User: A lone tyrosine sits among the leucines and alanines of a mostly helical site on this TetR family transcriptional regulator from Actinomycetes.

The target sequence is: MTPGRRGLQPRKQPRQARAELTKQRILTAAAHVFAEYGYAAGTTNRIAERARISIGSLYQYYPNKDAILAELLIRHLAREGA

The starting nanobody is: QVQLQESGGGLVQPGGSLRLSCAASGSISSLDFLGWYRQDPGKGRELVALISRGGRTNYAGSVKGRFTISRDNAKNTVYLEMSSLKPEDTAVYYCNAARLTGGVSFETFWGQGTQVTVSS

Backbone model:
Amino acid sequence: MTPGRRGLQPRKQPRQARAELTKQRILTAAAHVFAEYGYAAGTTNRIAERARISIGSLYQYYPNKDAILAELLIRHLAREGA
Amino acid sequence: QVQLQESGGGLVQPGGSLRLSCAASGSISSLDFLGWYRQDPGKGRELVALISRGGRTNYAGSVKGRFTISRDNAKNTVYLEMSSLKPEDTAVYYCNAARLTGGVSFETFWGQGTQVTVSS
Repeated sequence: MTPGRRGLQPRKQPRQARAELTKQRILTAAAHVFAEYGYAAGTTNRIAERARISIGSLYQYYPNKDAILAELLIRHLAREGA
Repeated sequence: QVQLQESGGGLVQPGGSLRLSCAASGSISSLDFLGWYRQDPGKGRELVALISRGGRTNYAGSVKGRFTISRDNAKNTVYLEMSSLKPEDTAVYYCNAARLTGGVSFETFWGQGTQVTVSS
């Protein structure tokens, strides 16, 4: 399926890969929560509920929703190739 | 449309300081994020510093403790105070503004860039 996975660089450690998947789940959930409720009413509790993680686990990755929105922006700008 | 103009770049010796300014053509109080990015030749733009509408800041690890972002809403200006400059900080620095639009889309605005060169 993915023939281009061969590289000379080290692969991410399994723990780092799982953390990135969890971050992606949080960001995807945040996108939906912000779209549905708006930013002001899009609370971290709602994000955690949609991501199916505890609120405590969410805070291990992001201390507040400004940090979540900042990461969404950063990834958006990286996709622009700027 | 928000137009951004950077100033304050230049040549400085290692260990030196510079203050970058970014003047906006309109009110910055309604923007969700204001930030500074930099670009090395042959690379993509890298986040340097970001400040939210509420004043929360985010810094690249390589500049934390040396750089300070701030905003002056009355002057519609964003600043980057750079100290303890290193040759690796040499780059074109861009001001960016962003507004969240409907969910996860962003309306973004870029300045033209200002060159910072750190060399002995």

How does the nanobody sit there?

Expert: Numbering each chain sequentially, its Leu100 touches that tyrosine, the target's Tyr39. Its Phe33 and Phe106 meet target Leu69 and Leu73, while its CDR2 loop reaches target Asp66. All structures and outcomes here are computed predictions, not measurements. Each mutant alters the parent, the best nanobody so far.

User: Is the G103N, T108S mutant predicted to bind more strongly or weakly than the parent?

Expert: Neither, it is about on par, so the parent stays. In CDR3, Asn103 loses glycine's faint contact with target Phe34 and Ala35. Ser108 trades packing on target Leu77 for a hydrogen bond to Glu80, while binder Arg56 loses its salt bridge to target Asp66. Gains and losses may cancel.

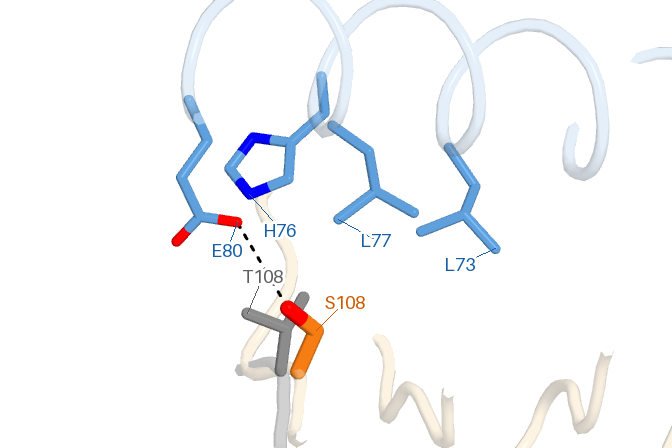
T108S near target Leu77 and Glu80, with the old side chain gray, the new orange and target residues blue. Here and below, any dashes link polar atoms that lie close in one sampled model; the description keeps to bonds found in a majority of the models.

User: Summarise the predicted effect of L50I with F106Y.

Expert: Reduced binding. The parent's Leu50, in CDR2, touches target Ala70 and Leu73, and its Phe106, in CDR3, lies against target Leu69, Leu72, Leu73 and His76. The mutant cannot be placed reliably, so the cause is uncertain.

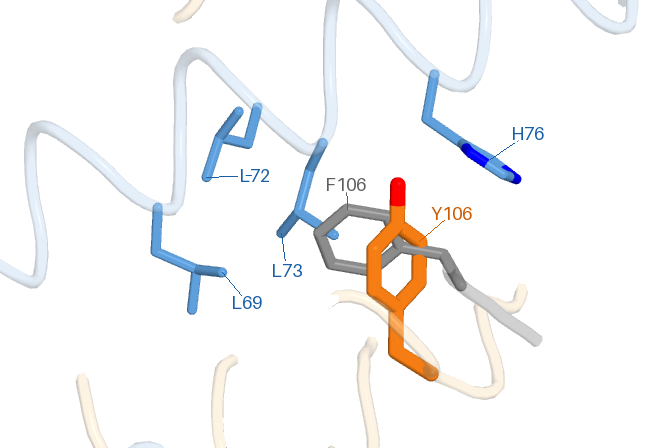
F106Y beside target Leu69, Leu72, Leu73 and His76.

User: Would N58V with T108G be expected to mature affinity?

Expert: No, predicted affinity erodes. The parent's Asn58, in CDR2, grazes target Ala70, and its Thr108 rests on target Leu77. Glycine has no side chain to offer that leucine, but without a dependable pose this explanation is tentative.

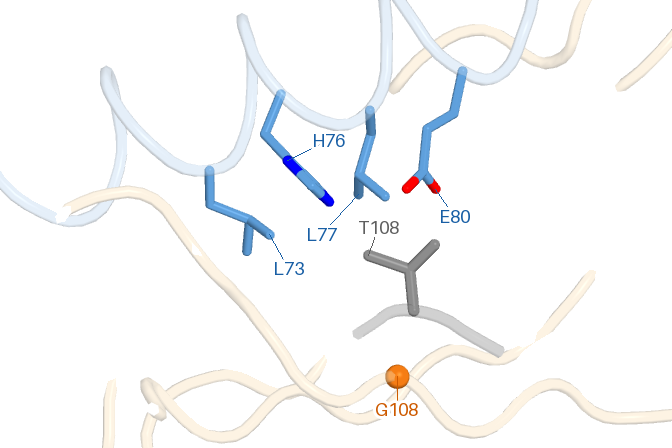
T108G near target Leu77 and Glu80.

User: Does R56S with N58M model as stronger or weaker?

Expert: Stronger, and it becomes the parent. Ser56 only brushes target Asp66, giving up arginine's salt bridge and its packing on Asn64 and Asp66. Met58 settles against target Ala70, which asparagine hardly reached. The added nonpolar contact may outweigh an exposed salt bridge, though neither mutation is seen alone.

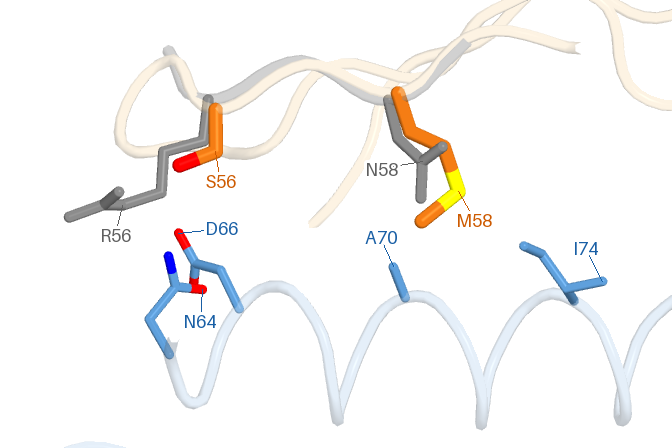
R56S and N58M near target Asn64, Asp66 and Ala70.

User: What is the predicted consequence of D32N with L100V?

Expert: Reduced binding. In CDR1, Asn32 makes fuller contact with target Leu69 than aspartate did. In CDR3, Val100 keeps target Leu69 but loses Tyr39, suggesting that valine is too short to span both.

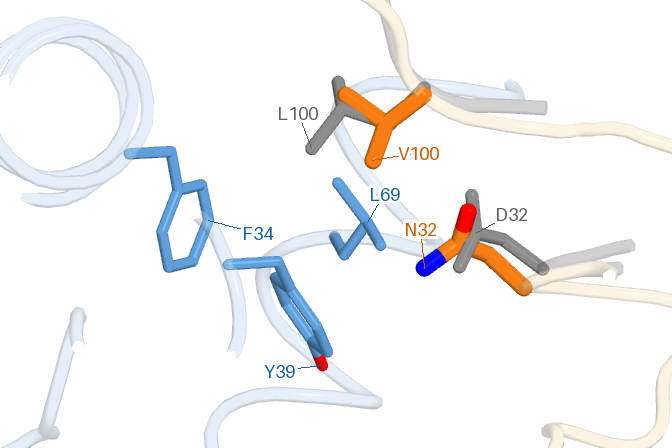
L100V and D32N near target Tyr39 and Leu69.

User: Is M58L with F106V affinity-maturing in the predictions?

Expert: No, it erodes affinity sharply. The parent's Met58 covers target Ala70, and its Phe106 spans three target leucines and His76. Valine probably covers less of that patch, but the mutant's placement is too uncertain to assign blame.

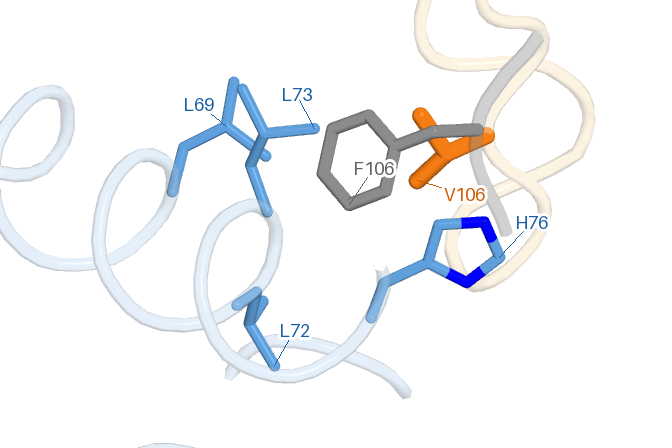
F106V beside target Leu69, Leu72, Leu73 and His76.

User: Should G103M with T108W bind more strongly or weakly?

Expert: Much more weakly, by prediction. Met103 reaches target His32 and Ala35, where glycine only skimmed the surface. Trp108 leaves target Leu77 for Leu73 and His76, hydrogen bonding to the histidine. Meanwhile, binder Phe33 loses target Ala70, and binder Leu100 loses target Tyr39 and Leu69. The added bulk seems to displace existing packing.

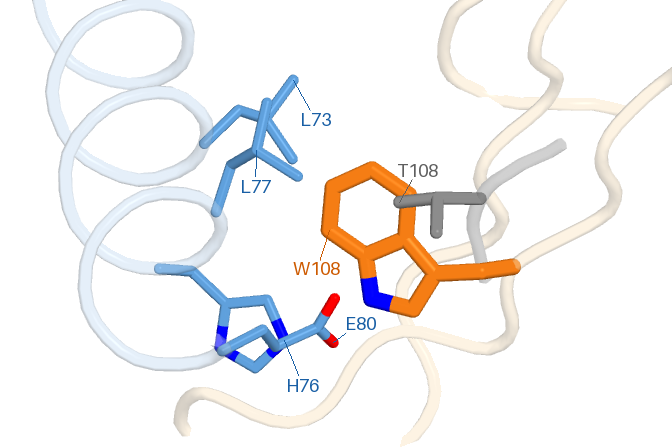
T108W near target Leu73, His76 and Leu77.

User: Sum up the computed effect of L50H with F106Y.

Expert: Greatly reduced binding, with no trustworthy pose. Both mutations add polar groups where the parent packs nonpolar ones, its Leu50 on target Ala70 and its Phe106 on the target's leucine patch. Burying those groups could be costly.

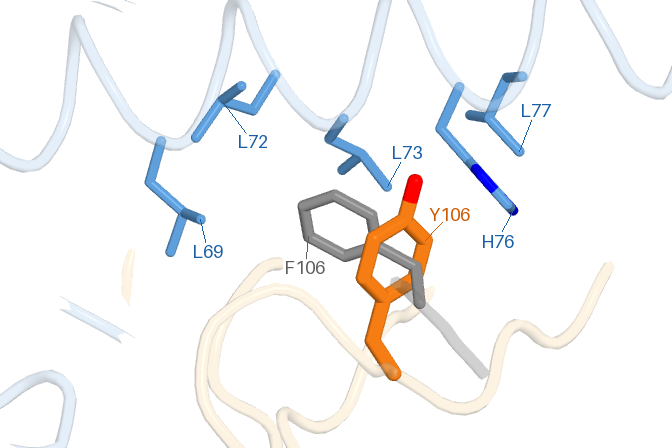
F106Y among target Leu69, Leu72, Leu73, His76 and Leu77.

User: Would A98Y with V104Y count as maturing?

Expert: No, predicted affinity falls steeply. In the parent's CDR3, Ala98 fits against target Leu73 and Val104 against target Ala31. Tyrosine may crowd either spot, though no convincing pose emerges to show it.

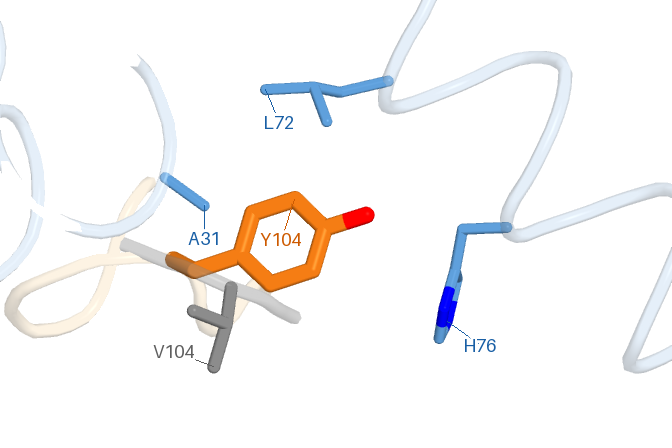
V104Y near target Ala31, Leu72 and His76.

User: Is F33L with T101L a stronger or weaker predicted binder?

Expert: Stronger, so both mutations carry forward. Leu33, in CDR1, keeps phenylalanine's contacts with target Leu69, Ala70 and Leu73. Position 101, in CDR3, has no lasting target contact before or after. Binder Ser56 now packs against target Asp66, so the smaller leucine may let the nanobody seat more closely.

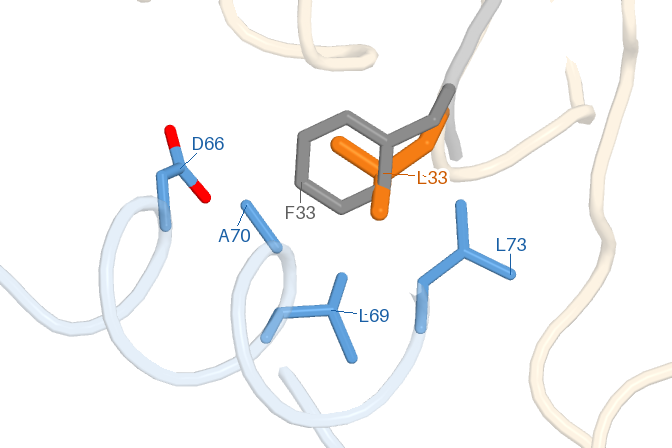
F33L near target Asp66, Leu69, Ala70 and Leu73.

User: How does modelled binding respond to L33V with G102S?

Expert: It is greatly reduced. Val33 holds target Leu69 and Leu73 but loses Ala70, probably for lack of reach. Position 102 stays clear of the target, although replacing glycine could alter CDR3's shape.

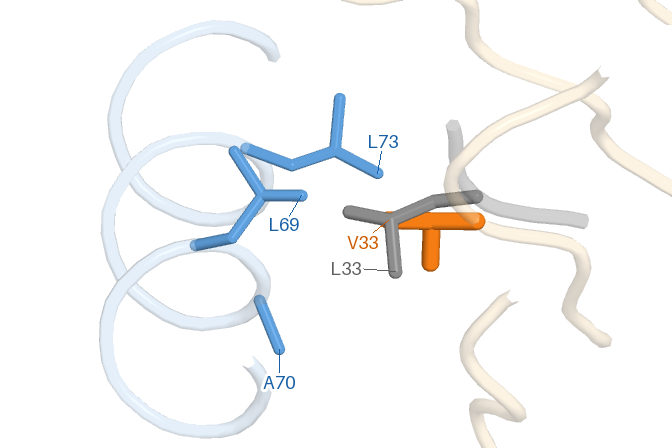
L33V beside target Leu69, Ala70 and Leu73.

User: Is L33A with L100W expected to mature affinity?

Expert: No, it should erode it severely. Of leucine's three target contacts, Ala33 retains only a faint touch on Leu73. Trp100 meets target Phe34, Tyr39 and Leu69, just as leucine does. A gap at binder position 33 is the likelier cause.

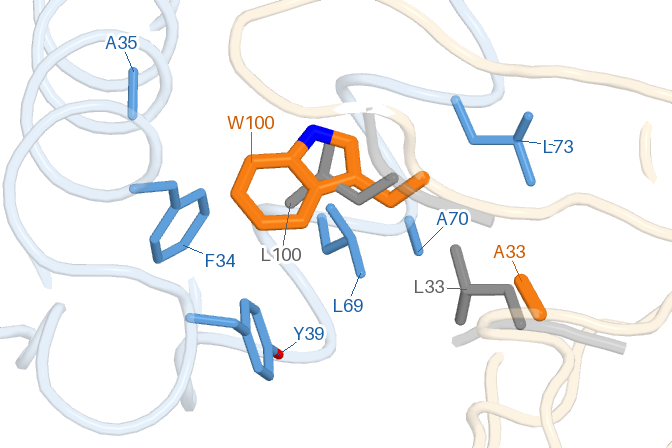
L100W and L33A near target Phe34, Tyr39, Leu69, Ala70 and Leu73.

User: Does A98G with F106I come out stronger or weaker?

Expert: Far weaker in the prediction. Gly98 lacks alanine's methyl and scarcely reaches target Leu73. Ile106 keeps target Leu72, Leu73 and His76 and adds a backbone hydrogen bond to His76, but loses Leu69. Thinner coverage of the leucines plausibly outweighs that bond.

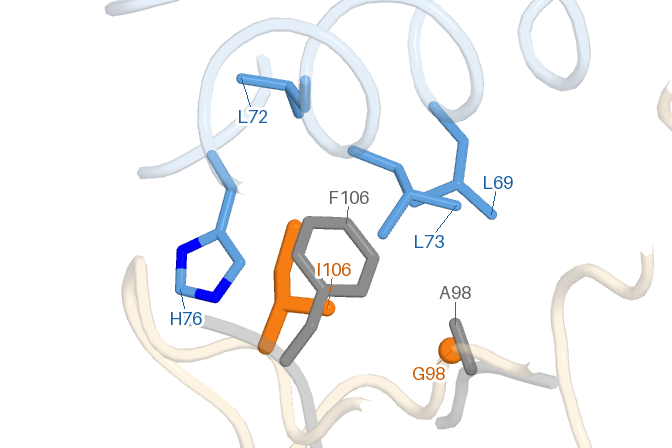
F106I and A98G near target Leu69, Leu72, Leu73 and His76.

User: Summarise the prediction for V104I with F106W.

Expert: Essentially unaltered binding, and the parent stays. Ile104 touches target Ala31 as valine does, and Trp106 keeps all of phenylalanine's partners, though binder Leu100 loses target Tyr39. The patch apparently accepts a larger ring.

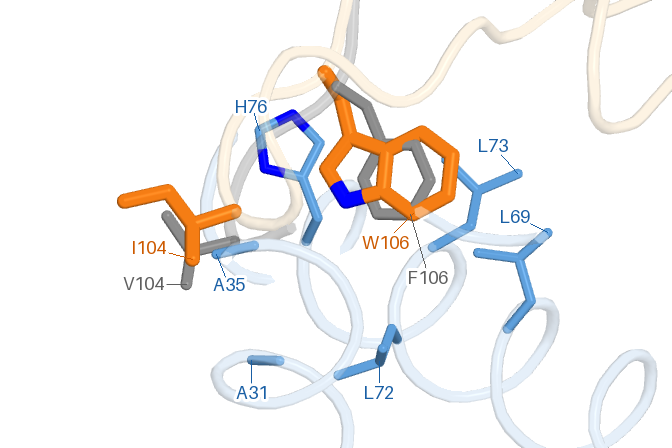
F106W and V104I near target Ala31, Leu69, Leu72, Leu73 and His76.

User: Would S56T with F106Y mature affinity?

Expert: No, computed affinity drops heavily. Thr56 keeps serine's hydrogen bond and packing with target Asp66, and Tyr106 meets the same target residues as phenylalanine, so the contacts don't explain it. Every mutant carrying F106Y fares worse, which casts suspicion on its hydroxyl, although it never appears alone.

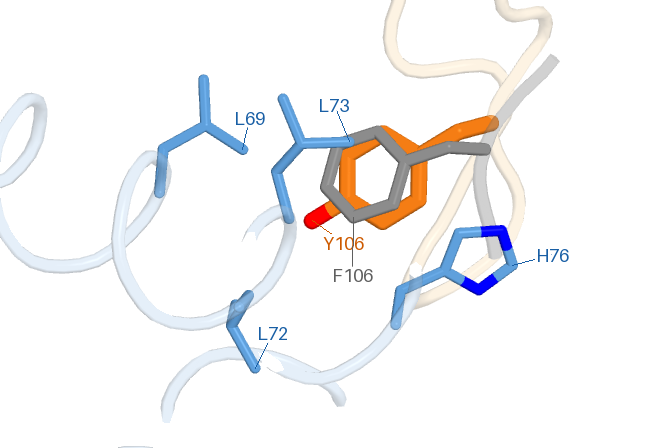
F106Y against target Leu69, Leu72, Leu73 and His76.

User: Is L31F with L50I predicted to be stronger or weaker?

Expert: Stronger, making it the new parent. Binder position 31, in CDR1, has no stable target contact either way, and Ile50 meets target Ala70 and Ile74 as leucine does. The contacts leave the gain unexplained. Still, it suggests that F106Y was the liability when paired with L50I earlier.

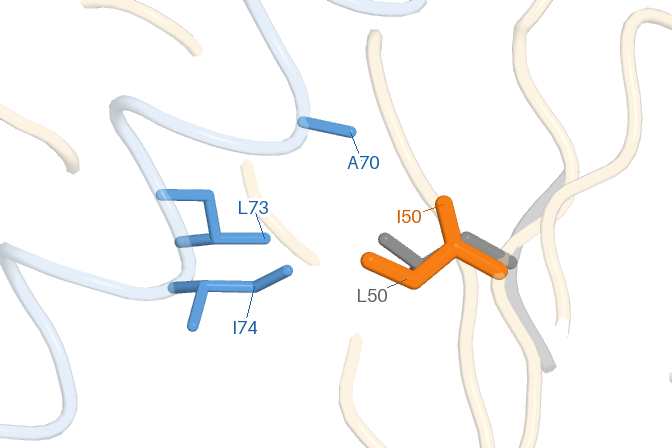
L50I beside target Ala70, Leu73 and Ile74.

User: Which design is best overall?

Expert: That one, combining L31F, F33L, L50I, R56S, N58M and T101L. It has a confidently modelled interface and is predicted to bind far better than the start.

Its sequence is: QVQLQESGGGLVQPGGSLRLSCAASGSISSFDLLGWYRQDPGKGRELVAIISRGGSTMYAGSVKGRFTISRDNAKNTVYLEMSSLKPEDTAVYYCNAARLLGGVSFETFWGQGTQVTVSS

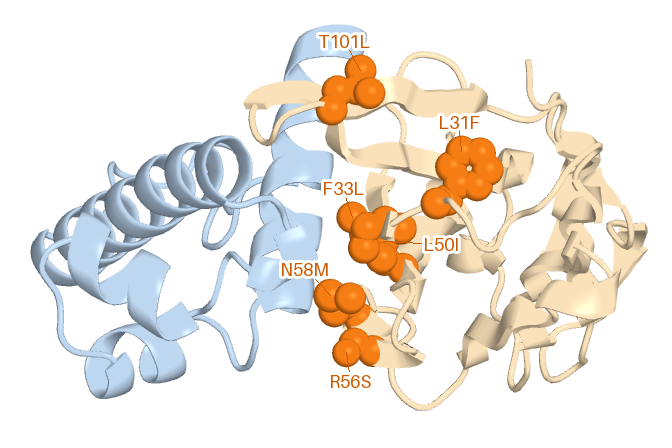
The final complex, with the target pale blue, the binder pale orange and side chains that differ from the start as orange spheres.

User: What does this target want from a binder?

Expert: The predictions favor close nonpolar packing along the helix running from target Leu69 to Leu77. On the binder, that means leucine at 33, phenylalanine or tryptophan at 106, and alanine at 98, all meeting target Leu73. Binder Leu100 reaches target Phe34, Tyr39 and Leu69, while binder Ile50 and Met58 cover target Ala70. Binder Thr108 and framework Tyr37 and Trp110 surround target Leu77, and framework Leu47 meets target Ile74. At the polar edge, binder Ser52 and Ser56 hydrogen bond to target Asp66, with no salt bridge needed.

The predictions disfavor going smaller than leucine at binder positions 33 and 100, tyrosine or aliphatic residues at 106, histidine at 50, and glycine or large rings at 98 and 108. Since all mutations come in pairs, each of these preferences remains an inference.